# Nanobody mutations at a helical site on PilT

A tryptophan on a helix was the most distinctive residue of this site on the bacterial twitching motility protein PilT. Around it lay histidines, several hydrophobic side chains, a lysine and two loops.

Target sequence: MKLLLDTHAFLWWITGSEHLSEPARAAIADGANEVYFSAASGWELAIKASLGRVVLPDALEEFMSEQLATNGFDVLPIHLRHALGVRGLPDLHRDPFDRILIAQAIAEGMSLVSGDPRITQYRADVLW

Starting nanobody: EVQLVESGGGLVQAGGSLRLSCVASGIKSLDPFAAWYRQPPGNERDWVATILGDYTFYADSVKGRFTVSRDNAKNTLYLQMNSLEPEDTATYYCWDSYRDIWGQGTLVTVSS

Folding the sequences together gives this model.
């Protein structure tokens, strides 16, 4: 399977958090699956960390980049078709980062790993 | 409703210590990714410390003096501040990354 992690599924994986569901943990751990981290999630973290004049600490960025490499997670860039695909999503909620992740998952035929119940209302395949 | 409430601020002499608490309510457990920020009087908000699971990260200005920690049973984030300096005077805020929410802040004043 091709798995697309939402931002917090990634963070919960690298921290070993109990917030990550057992089905999600098992799927990410399965070496037969290809696991992707979206550039949109990187953007979300950068925006949240930089509210006001605060930027994401360099050590934290290095740590996150190291975790992507160590876990063999691929980075999924945002292509124009992903951005335009957001237009076709119903207006079920307004989080632009969730909406681009959903559009990417649909366009790339990926299962979106997310514990957010609002995402399960879309046509994307959601694993949790 | 999810809320973050900071406490433990006050007036302290230089060289003293304080322990700040941030209690999260309306959720079952504190997110593993959380942080402390501070806003000195008349200045912009600065990053102080981050906790990410068992990993901790600190601004250079507080490294070795401040310790961030978490008590999952109490759903509480802590900031232990030692060897306080007048430059540490600020309102201290906690931040939860998952919900992108801030507490109301707790004022720390360090006198010479």
């Amino acid at each position: 399977m091709k798995l697309l992690l939402d931002t917090h599924a990634f963070l919960w994986w690298i921290t070993g958090s109990e917030h990550l569901s057992e089905p999600a943990r098992a799927a990410i751990a399965d070496g037969a699956n290809e696991v992707y981290f979206s550039a949109a999630s990187g953007w979300e973290l950068a925006i949240k960390a930089s509210l006001g004049r605060v930027v994401l600490p360099d050590a934290l960025e290095e740590f996150m980049s190291e975790q992507l490499a160590t876990n063999g997670f691929d980075v999924l860039p945002i292509h124009l078709r992903h951005a335009l695909g957001v237009r076709g999503l119903p207006d079920l909620h307004r989080d632009p980062f969730d909406r681009i992740l959903i559009a990417q998952a649909i366009a790339e035929g990926m299962s979106l790993v997310s514990g957010d119940p609002r995402i399960t209302q879309y046509r994307a395949d959601v694993l949790w | 409703e999810v809320q973050l409430v900071e406490s433990g601020g006050g007036l302290v002499q230089a060289g003293g210590s304080l322990r700040l608490s941030c209690v999260a309510s309306g959720i079952k457990s504190l997110d593993p990714f959380a942080a402390w920020y501070r806003q000195p009087p008349g200045n912009e908000r600065d990053w102080v410390a981050t906790i990410l699971g068992d990993y901790t990260f600190y601004a250079d200005s507080v490294k070795g003096r401040f310790t961030v920690s978490r008590d999952n049973a109490k759903n509480t984030l802590y900031l232990q501040m030692n060897s306080l300096e007048p430059e540490d005077t600020a309102t201290y805020y906690c931040w939860d990354s998952y919900r992108d929410i801030w507490g109301q802040g707790t004022l720390v004043t360090v006198s010479s």

All structures and outcomes described here were computed from models of the interface, and none was measured. Residues are numbered sequentially along each chain, not by an antibody scheme.

In the starting model, the nanobody's CDR1 lay against target Trp12 and His19, its CDR2 against target Phe63, and its CDR3 against target His8, Trp12 and Lys48. Each candidate was made from, and compared with, the best design so far, called the parent sequence. All mutations were in the binder.

(1) F57W+S97Y+Y98F ranked better and became the parent sequence. In CDR3, Ser97 had only grazed the target, whereas Tyr97 reached target His8, Leu11, Lys48 and Val54 and hydrogen-bonded to the lysine. Phe98 kept the old tyrosine's contacts with target His8 and Trp12. In CDR2, position 57 left target Ala59, Leu60 and Phe63 for the Val55–Pro57 loop, where the tryptophan bonded to the Val55 backbone. Filling the space at 97 plausibly helped, but the pose shifted and no mutation was tested alone.

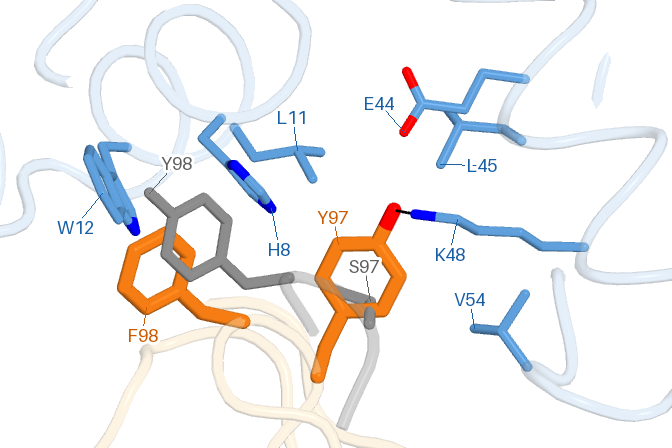
S97Y and Y98F, with old side chains in gray and new ones in orange, among target residues in blue, including His8, Leu11, Trp12 and Lys48. Dashes in these pictures mark polar contacts in a single prediction; the text goes by what most predictions agree on, which may be fewer bonds.

(2) S29D+Y97D ranked far worse. The model could not place this candidate reliably, so its contacts were unknown. In the parent sequence, Ser29 of CDR1 had hydrogen-bonded to target Glu18 and His19, and Tyr97 had occupied a partly hydrophobic patch. One aspartate may have been repelled by the glutamate, and the other may have been costly to bury.

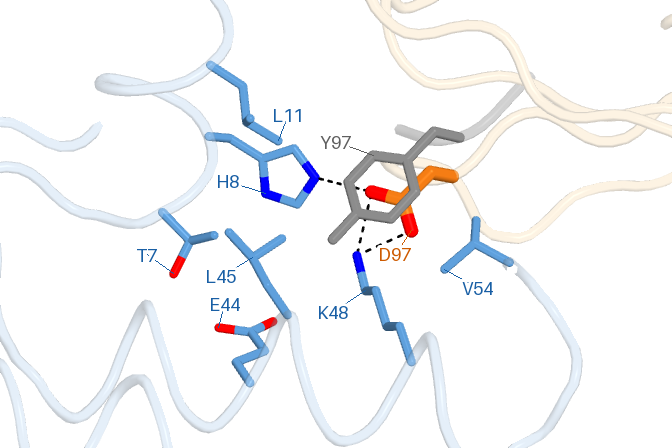
Y97D with target His8, Leu11, Glu44, Lys48 and Val54.

(3) With D31A+R99K, the modelled interaction got weaker. Ala31 in CDR1 could not replace the aspartate's hydrogen bond to target Trp12. In CDR3, Arg99 had only brushed target His19, and Lys99 found no lasting partner. The binder moved, and its Ser29 and Leu30 lost their backbone hydrogen bonds to that histidine. Position 31 had more to lose and seemed the likelier cause.

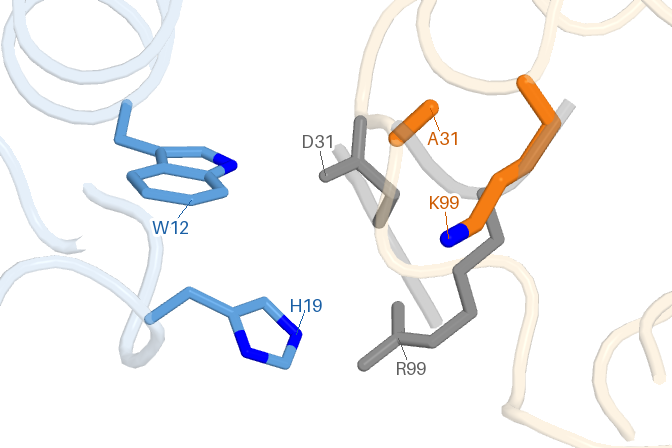
D31A and R99K near target Trp12 and His19.

(4) S29E+F33Y+Y97F was less likely to bind, by the model. Glu29 rested against target His19 without the serine's hydrogen bonds. Tyr33, also in CDR1, kept target Leu11 and exchanged Val54 for Leu45. Phe97 still touched target Leu11 and Lys48 but had no hydroxyl to offer the lysine. In the shifted pose, binder Asp31 also lost its bond to target Trp12, suggesting that new packing did not repay the missing polar contacts.

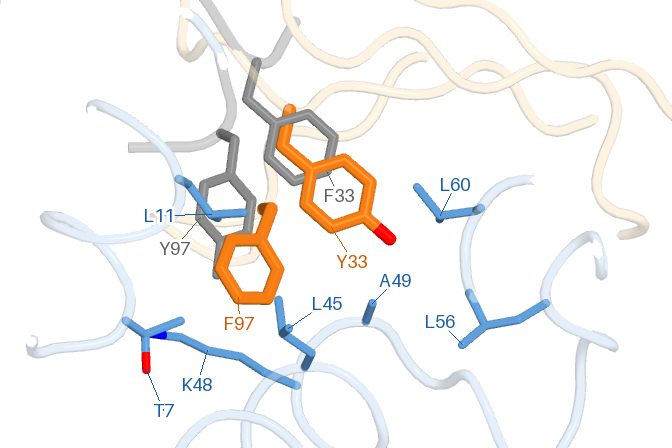
Y97F and F33Y with target Thr7, Leu11, Leu45 and Lys48.

(5) P32N+W57F ranked worse. Pro32 in CDR1 had fitted against target Trp12, Thr15 and Ser17, while asparagine made just a hydrogen bond to Thr15. Binder Ser29 and Leu30 lost their bonds to target His19, perhaps because the rigid proline had held the loop in shape. Phe57 returned to target Ala59, Leu60 and Phe63, and its share of the loss could not be separated.

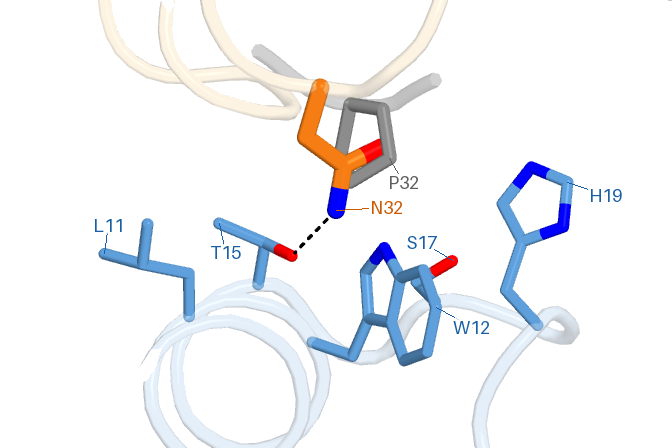
P32N beside target Trp12, Thr15, Ser17 and His19.

(6) L30T+D31T+P32F weakened the modelled interaction. Thr30 touched target Glu18 in place of the backbone bond to His19, and Thr31 turned from target Trp12 to Thr15 and Ser17. Phe32, although larger than proline, made no stable contact. The rewritten CDR1 apparently no longer matched the surface around the target's tryptophan.

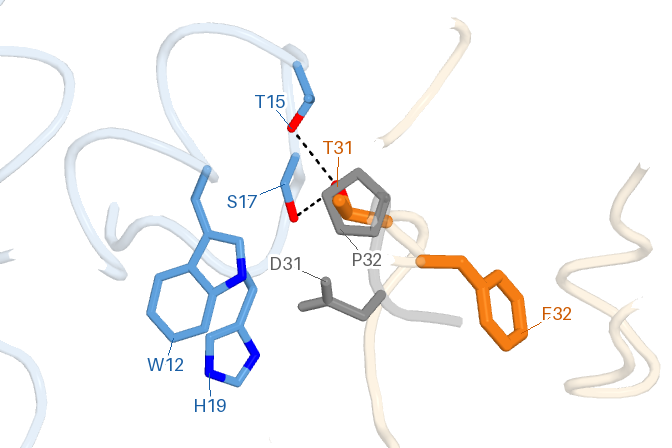
D31T and P32F with target Trp12, Thr15, Ser17 and His19.

(7) The model rated L30T+D31L+Y97A far less likely to bind. Ala97 only skimmed target Lys48, giving up the tyrosine's packing and hydrogen bond. Thr30 lacked the backbone bond to target His19, Leu31 had no steady partner, and the binder settled into a different pose. Disturbing CDR1 and CDR3 together may explain the size of the drop.

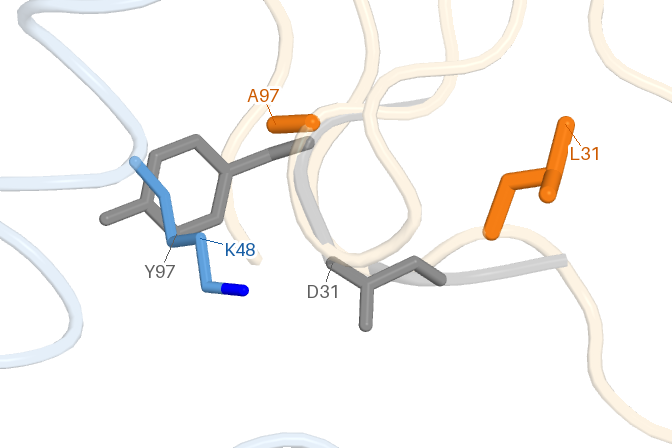
Y97A and D31L with target Lys48, the old binder laid onto the new pose.

(8) L30I+W57F ranked worse. Ile30 lost the leucine's backbone bond to target His19, and neighboring Ser29 lost its own. Phe57, which has no ring NH to donate to the backbone of target Val55, again moved to target Ala59, Leu60 and Phe63. Binder Tyr55 also lost a hydrogen bond to target Gln67. On this evidence, either mutation could have been responsible.

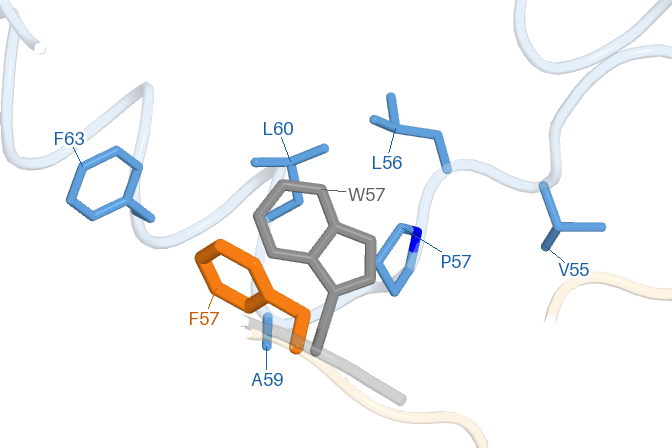
W57F with target Val55, Leu56, Pro57, Ala59, Leu60 and Phe63.

(9) Y97F+F98I made the modelled interaction far weaker. Phe97 lay against target Leu11, Leu45 and Lys48, with a backbone hydrogen bond to the lysine, but no longer reached His8 or Val54. Ile98 kept target His8 and lost Trp12, which also lost its bond from binder Asp31. A short, branched side chain probably covered the flat indole less well than a ring had.

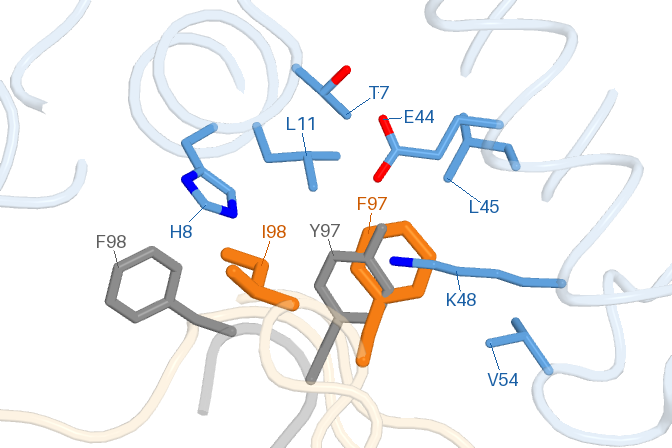
Y97F and F98I among target His8, Leu11, Leu45, Lys48 and Val54.

(10) S29H+L52W+G53Y ranked far worse, and no dependable pose emerged. In the parent sequence's CDR2, Leu52 had nestled against target Leu11, Thr15 and Phe63, with Gly53 just reaching Thr15. Two large aromatics may not have fitted there, though the removal of the hydrogen-bonding Ser29 was another possible cause.

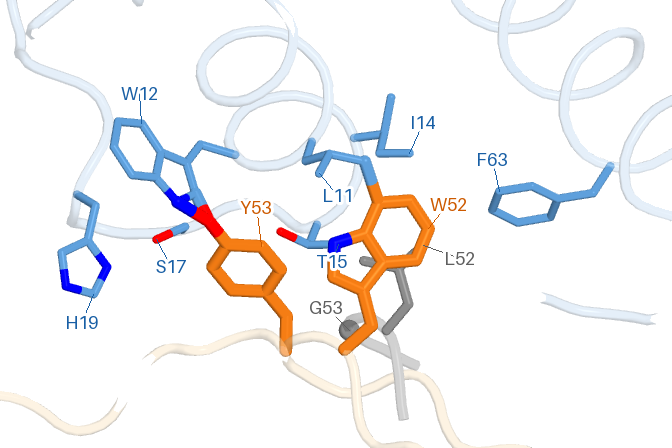
L52W and G53Y with target Leu11, Ile14, Thr15 and Phe63.

(11) With D31E+A34M, the modelled interaction got stronger, and both mutations were carried forward. Glu31 kept the hydrogen bond to target Trp12 and, being one methylene longer, also lay against His19. Position 34 in CDR1 had no stable target contact before or after, so any effect there was presumably indirect. Binder Phe98 gained target Leu11. Binder Trp57 picked up target Phe63 but lost Leu56 and Val55, including the backbone bond, which therefore seemed dispensable for it.

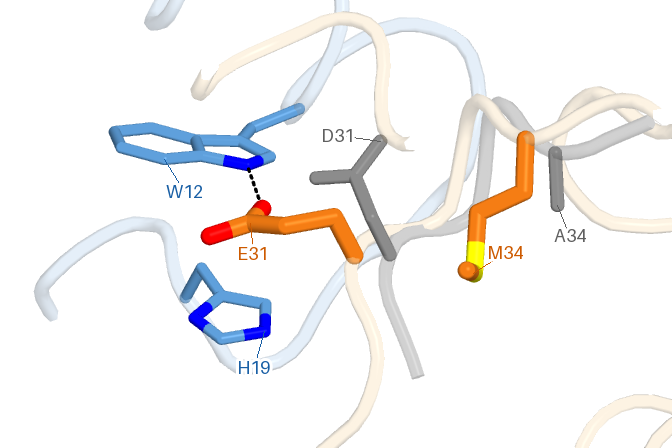
D31E and A34M with target Trp12 and His19.

(12) G53N+F98K was far less likely to bind, by the model. Its pose was too uncertain for contacts to be read. Phe98 had covered target His8, Leu11 and Trp12, a surface that a charged lysine would be expected to suit poorly. Asn53 might also have crowded or strained CDR2, since glycine allows backbone shapes that most residues resist.

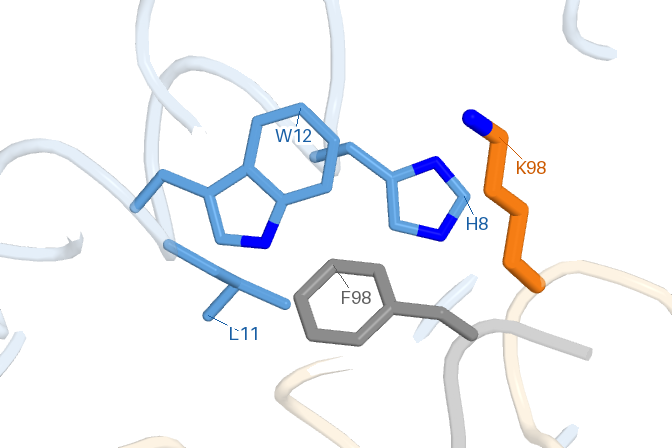
F98K beside target His8, Leu11 and Trp12.

(13) L30I+Y55W ranked better and became the new parent sequence. In CDR2, Tyr55 had touched target Phe63, whereas the broader Trp55 spanned target Ile14, Phe63 and Gln67. Ile30 again gave up the backbone bond to target His19, although binder Ile27 now leaned on that histidine. The wider hydrophobic coverage at 55 was the likelier source of the gain. Because L30I was tolerated here, W57F became the stronger suspect in candidate 8.

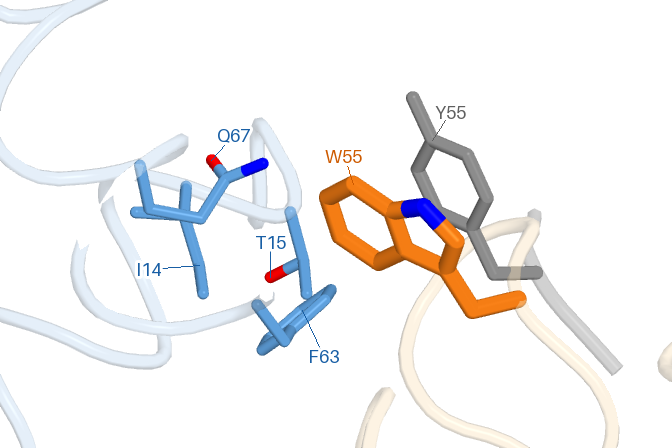
Y55W with target Ile14, Thr15, Phe63 and Gln67.

(14) S29K+W57F left the modelled interaction far weaker. Lys29 formed a salt bridge with target Glu18 but lost the serine's hydrogen bonds to His19. Phe57 left target Pro57 for Ala59, Leu60 and Phe63, and binder Ile27, Pro32 and Phe33 also shed contacts. The new charge pair evidently did not offset these combined changes.

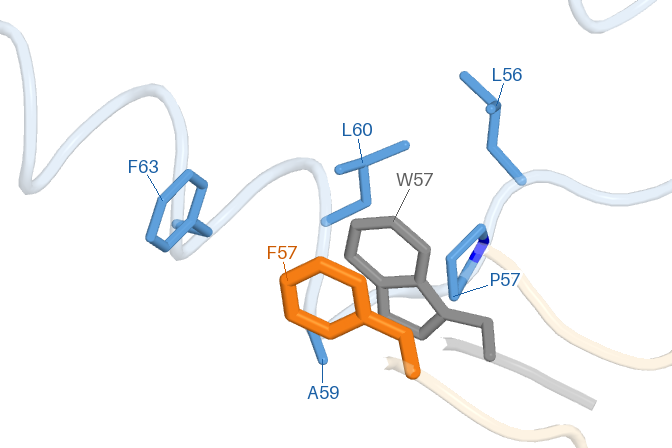
W57F beside target Leu56, Pro57, Ala59, Leu60 and Phe63.

(15) E31D+W57F+F98Y, which restored three starting residues, ranked far worse. Asp31 still bonded to target Trp12 but fell short of His19. Phe57 exchanged target Pro57 for Ala59 and Phe63, and Tyr98 lost target Leu11. The pose shifted, giving the binder's framework Glu44 a salt bridge with target Arg53 while CDR1 loosened around target His19. Three chemically conservative mutations thus carried a large joint cost.

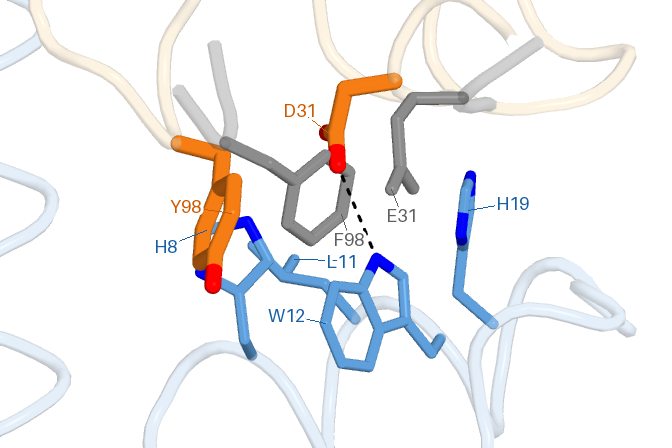
F98Y and E31D with target His8, Leu11, Trp12 and His19.

(16) By the model, E31L+T50V was less likely to bind. Leu31 still touched target Trp12 and His19 but could not accept a hydrogen bond from the indole. In CDR2, Thr50 had bonded to the backbone of target Val55, while the similarly sized valine simply rested on Pro57. The binder moved, and its Ser29 lost its bonds to target His19. Nonpolar contact appeared to be a poor substitute for hydrogen bonding at one or both positions.

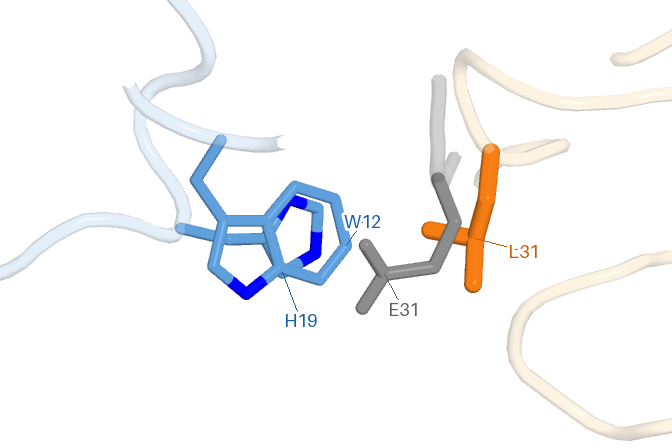
E31L next to target Trp12 and His19.

(17) S29K+F98E ranked far worse. Lys29 again paired with target Glu18, this time keeping the backbone bond to His19. Glu98 hydrogen-bonded to target His8 but abandoned Leu11 and Trp12, and binder Tyr97 lost target Val54. Placing a charge on that hydrophobic surface was a plausible cause, though S29K had now appeared in two large losses and could not be cleared.

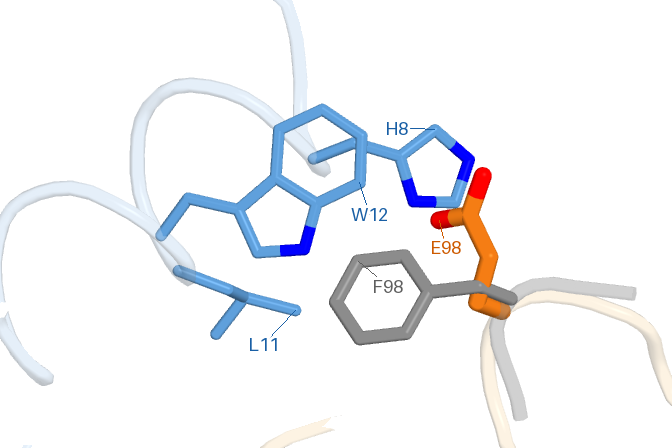
F98E with target His8, Leu11 and Trp12.

(18) The modelled interaction got weaker with E31T+F98M. Thr31 touched target Trp12 without a hydrogen bond and did not reach His19, which also lost its contact with binder Ile27 and its backbone bond with binder Ser29. Met98 retained target His8, Leu11 and Trp12 and added a backbone bond to His8. The contacts pointed more toward position 31, although flexible methionine may also have fitted less well than a ring.

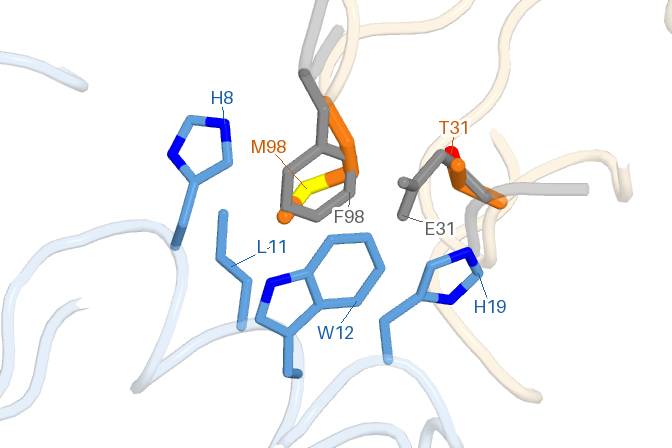
F98M and E31T among target His8, Leu11, Trp12 and His19.

Candidate 13 was the best design overall. It carried L30I+D31E+A34M+Y55W+F57W+S97Y+Y98F, ranked far better than the starting nanobody, and had a confidently predicted interface.

Final sequence: EVQLVESGGGLVQAGGSLRLSCVASGIKSIEPFMAWYRQPPGNERDWVATILGDWTWYADSVKGRFTVSRDNAKNTLYLQMNSLEPEDTATYYCWDYFRDIWGQGTLVTVSS

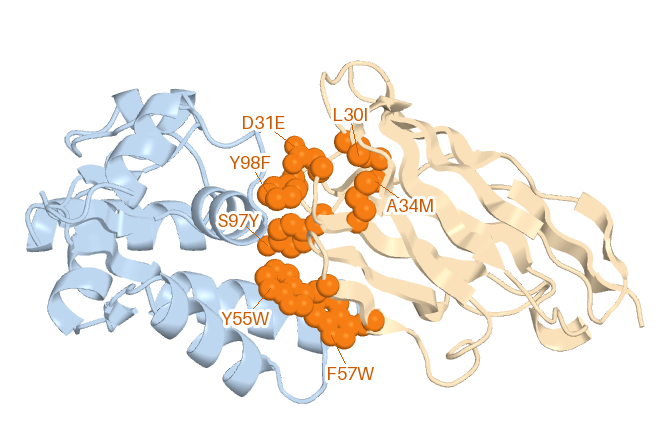
The final complex, with the target in pale blue, the binder in pale orange and the side chains that differ from the start as orange spheres.

The predictions favored a binder that covered the target's helices with aromatic side chains. In CDR3, this meant tyrosine at 97, lying against target Leu11, Leu45 and Val54 and hydrogen-bonding to Lys48, and phenylalanine at 98, over target His8, Leu11 and Trp12. In CDR2, it meant leucine at 52 and tryptophan at 55 around target Phe63, with another tryptophan at 57 on target Pro57.

They also favored well-placed hydrogen bonds around that packing. In CDR1, a small serine at 29 bonded to target Glu18 and His19, a glutamate at 31 bonded to target Trp12 while reaching His19, and a proline at 32 fitted alongside. Binder Thr50 and Tyr37 bonded to the backbone of the target's Arg53–Val55 stretch, and binder Asp100 paired with that arginine.

The changes the predictions disfavored were charged residues at 29, 97 or 98, loss of the ring or hydroxyl at 97, side chains at 31 that did not bond to target Trp12, replacement of Pro32, added bulk at 52 and 53, and phenylalanine at 57. Each was seen only alongside other mutations, so the patterns that recurred, at 29, 31, 57, 97 and 98, were the best supported.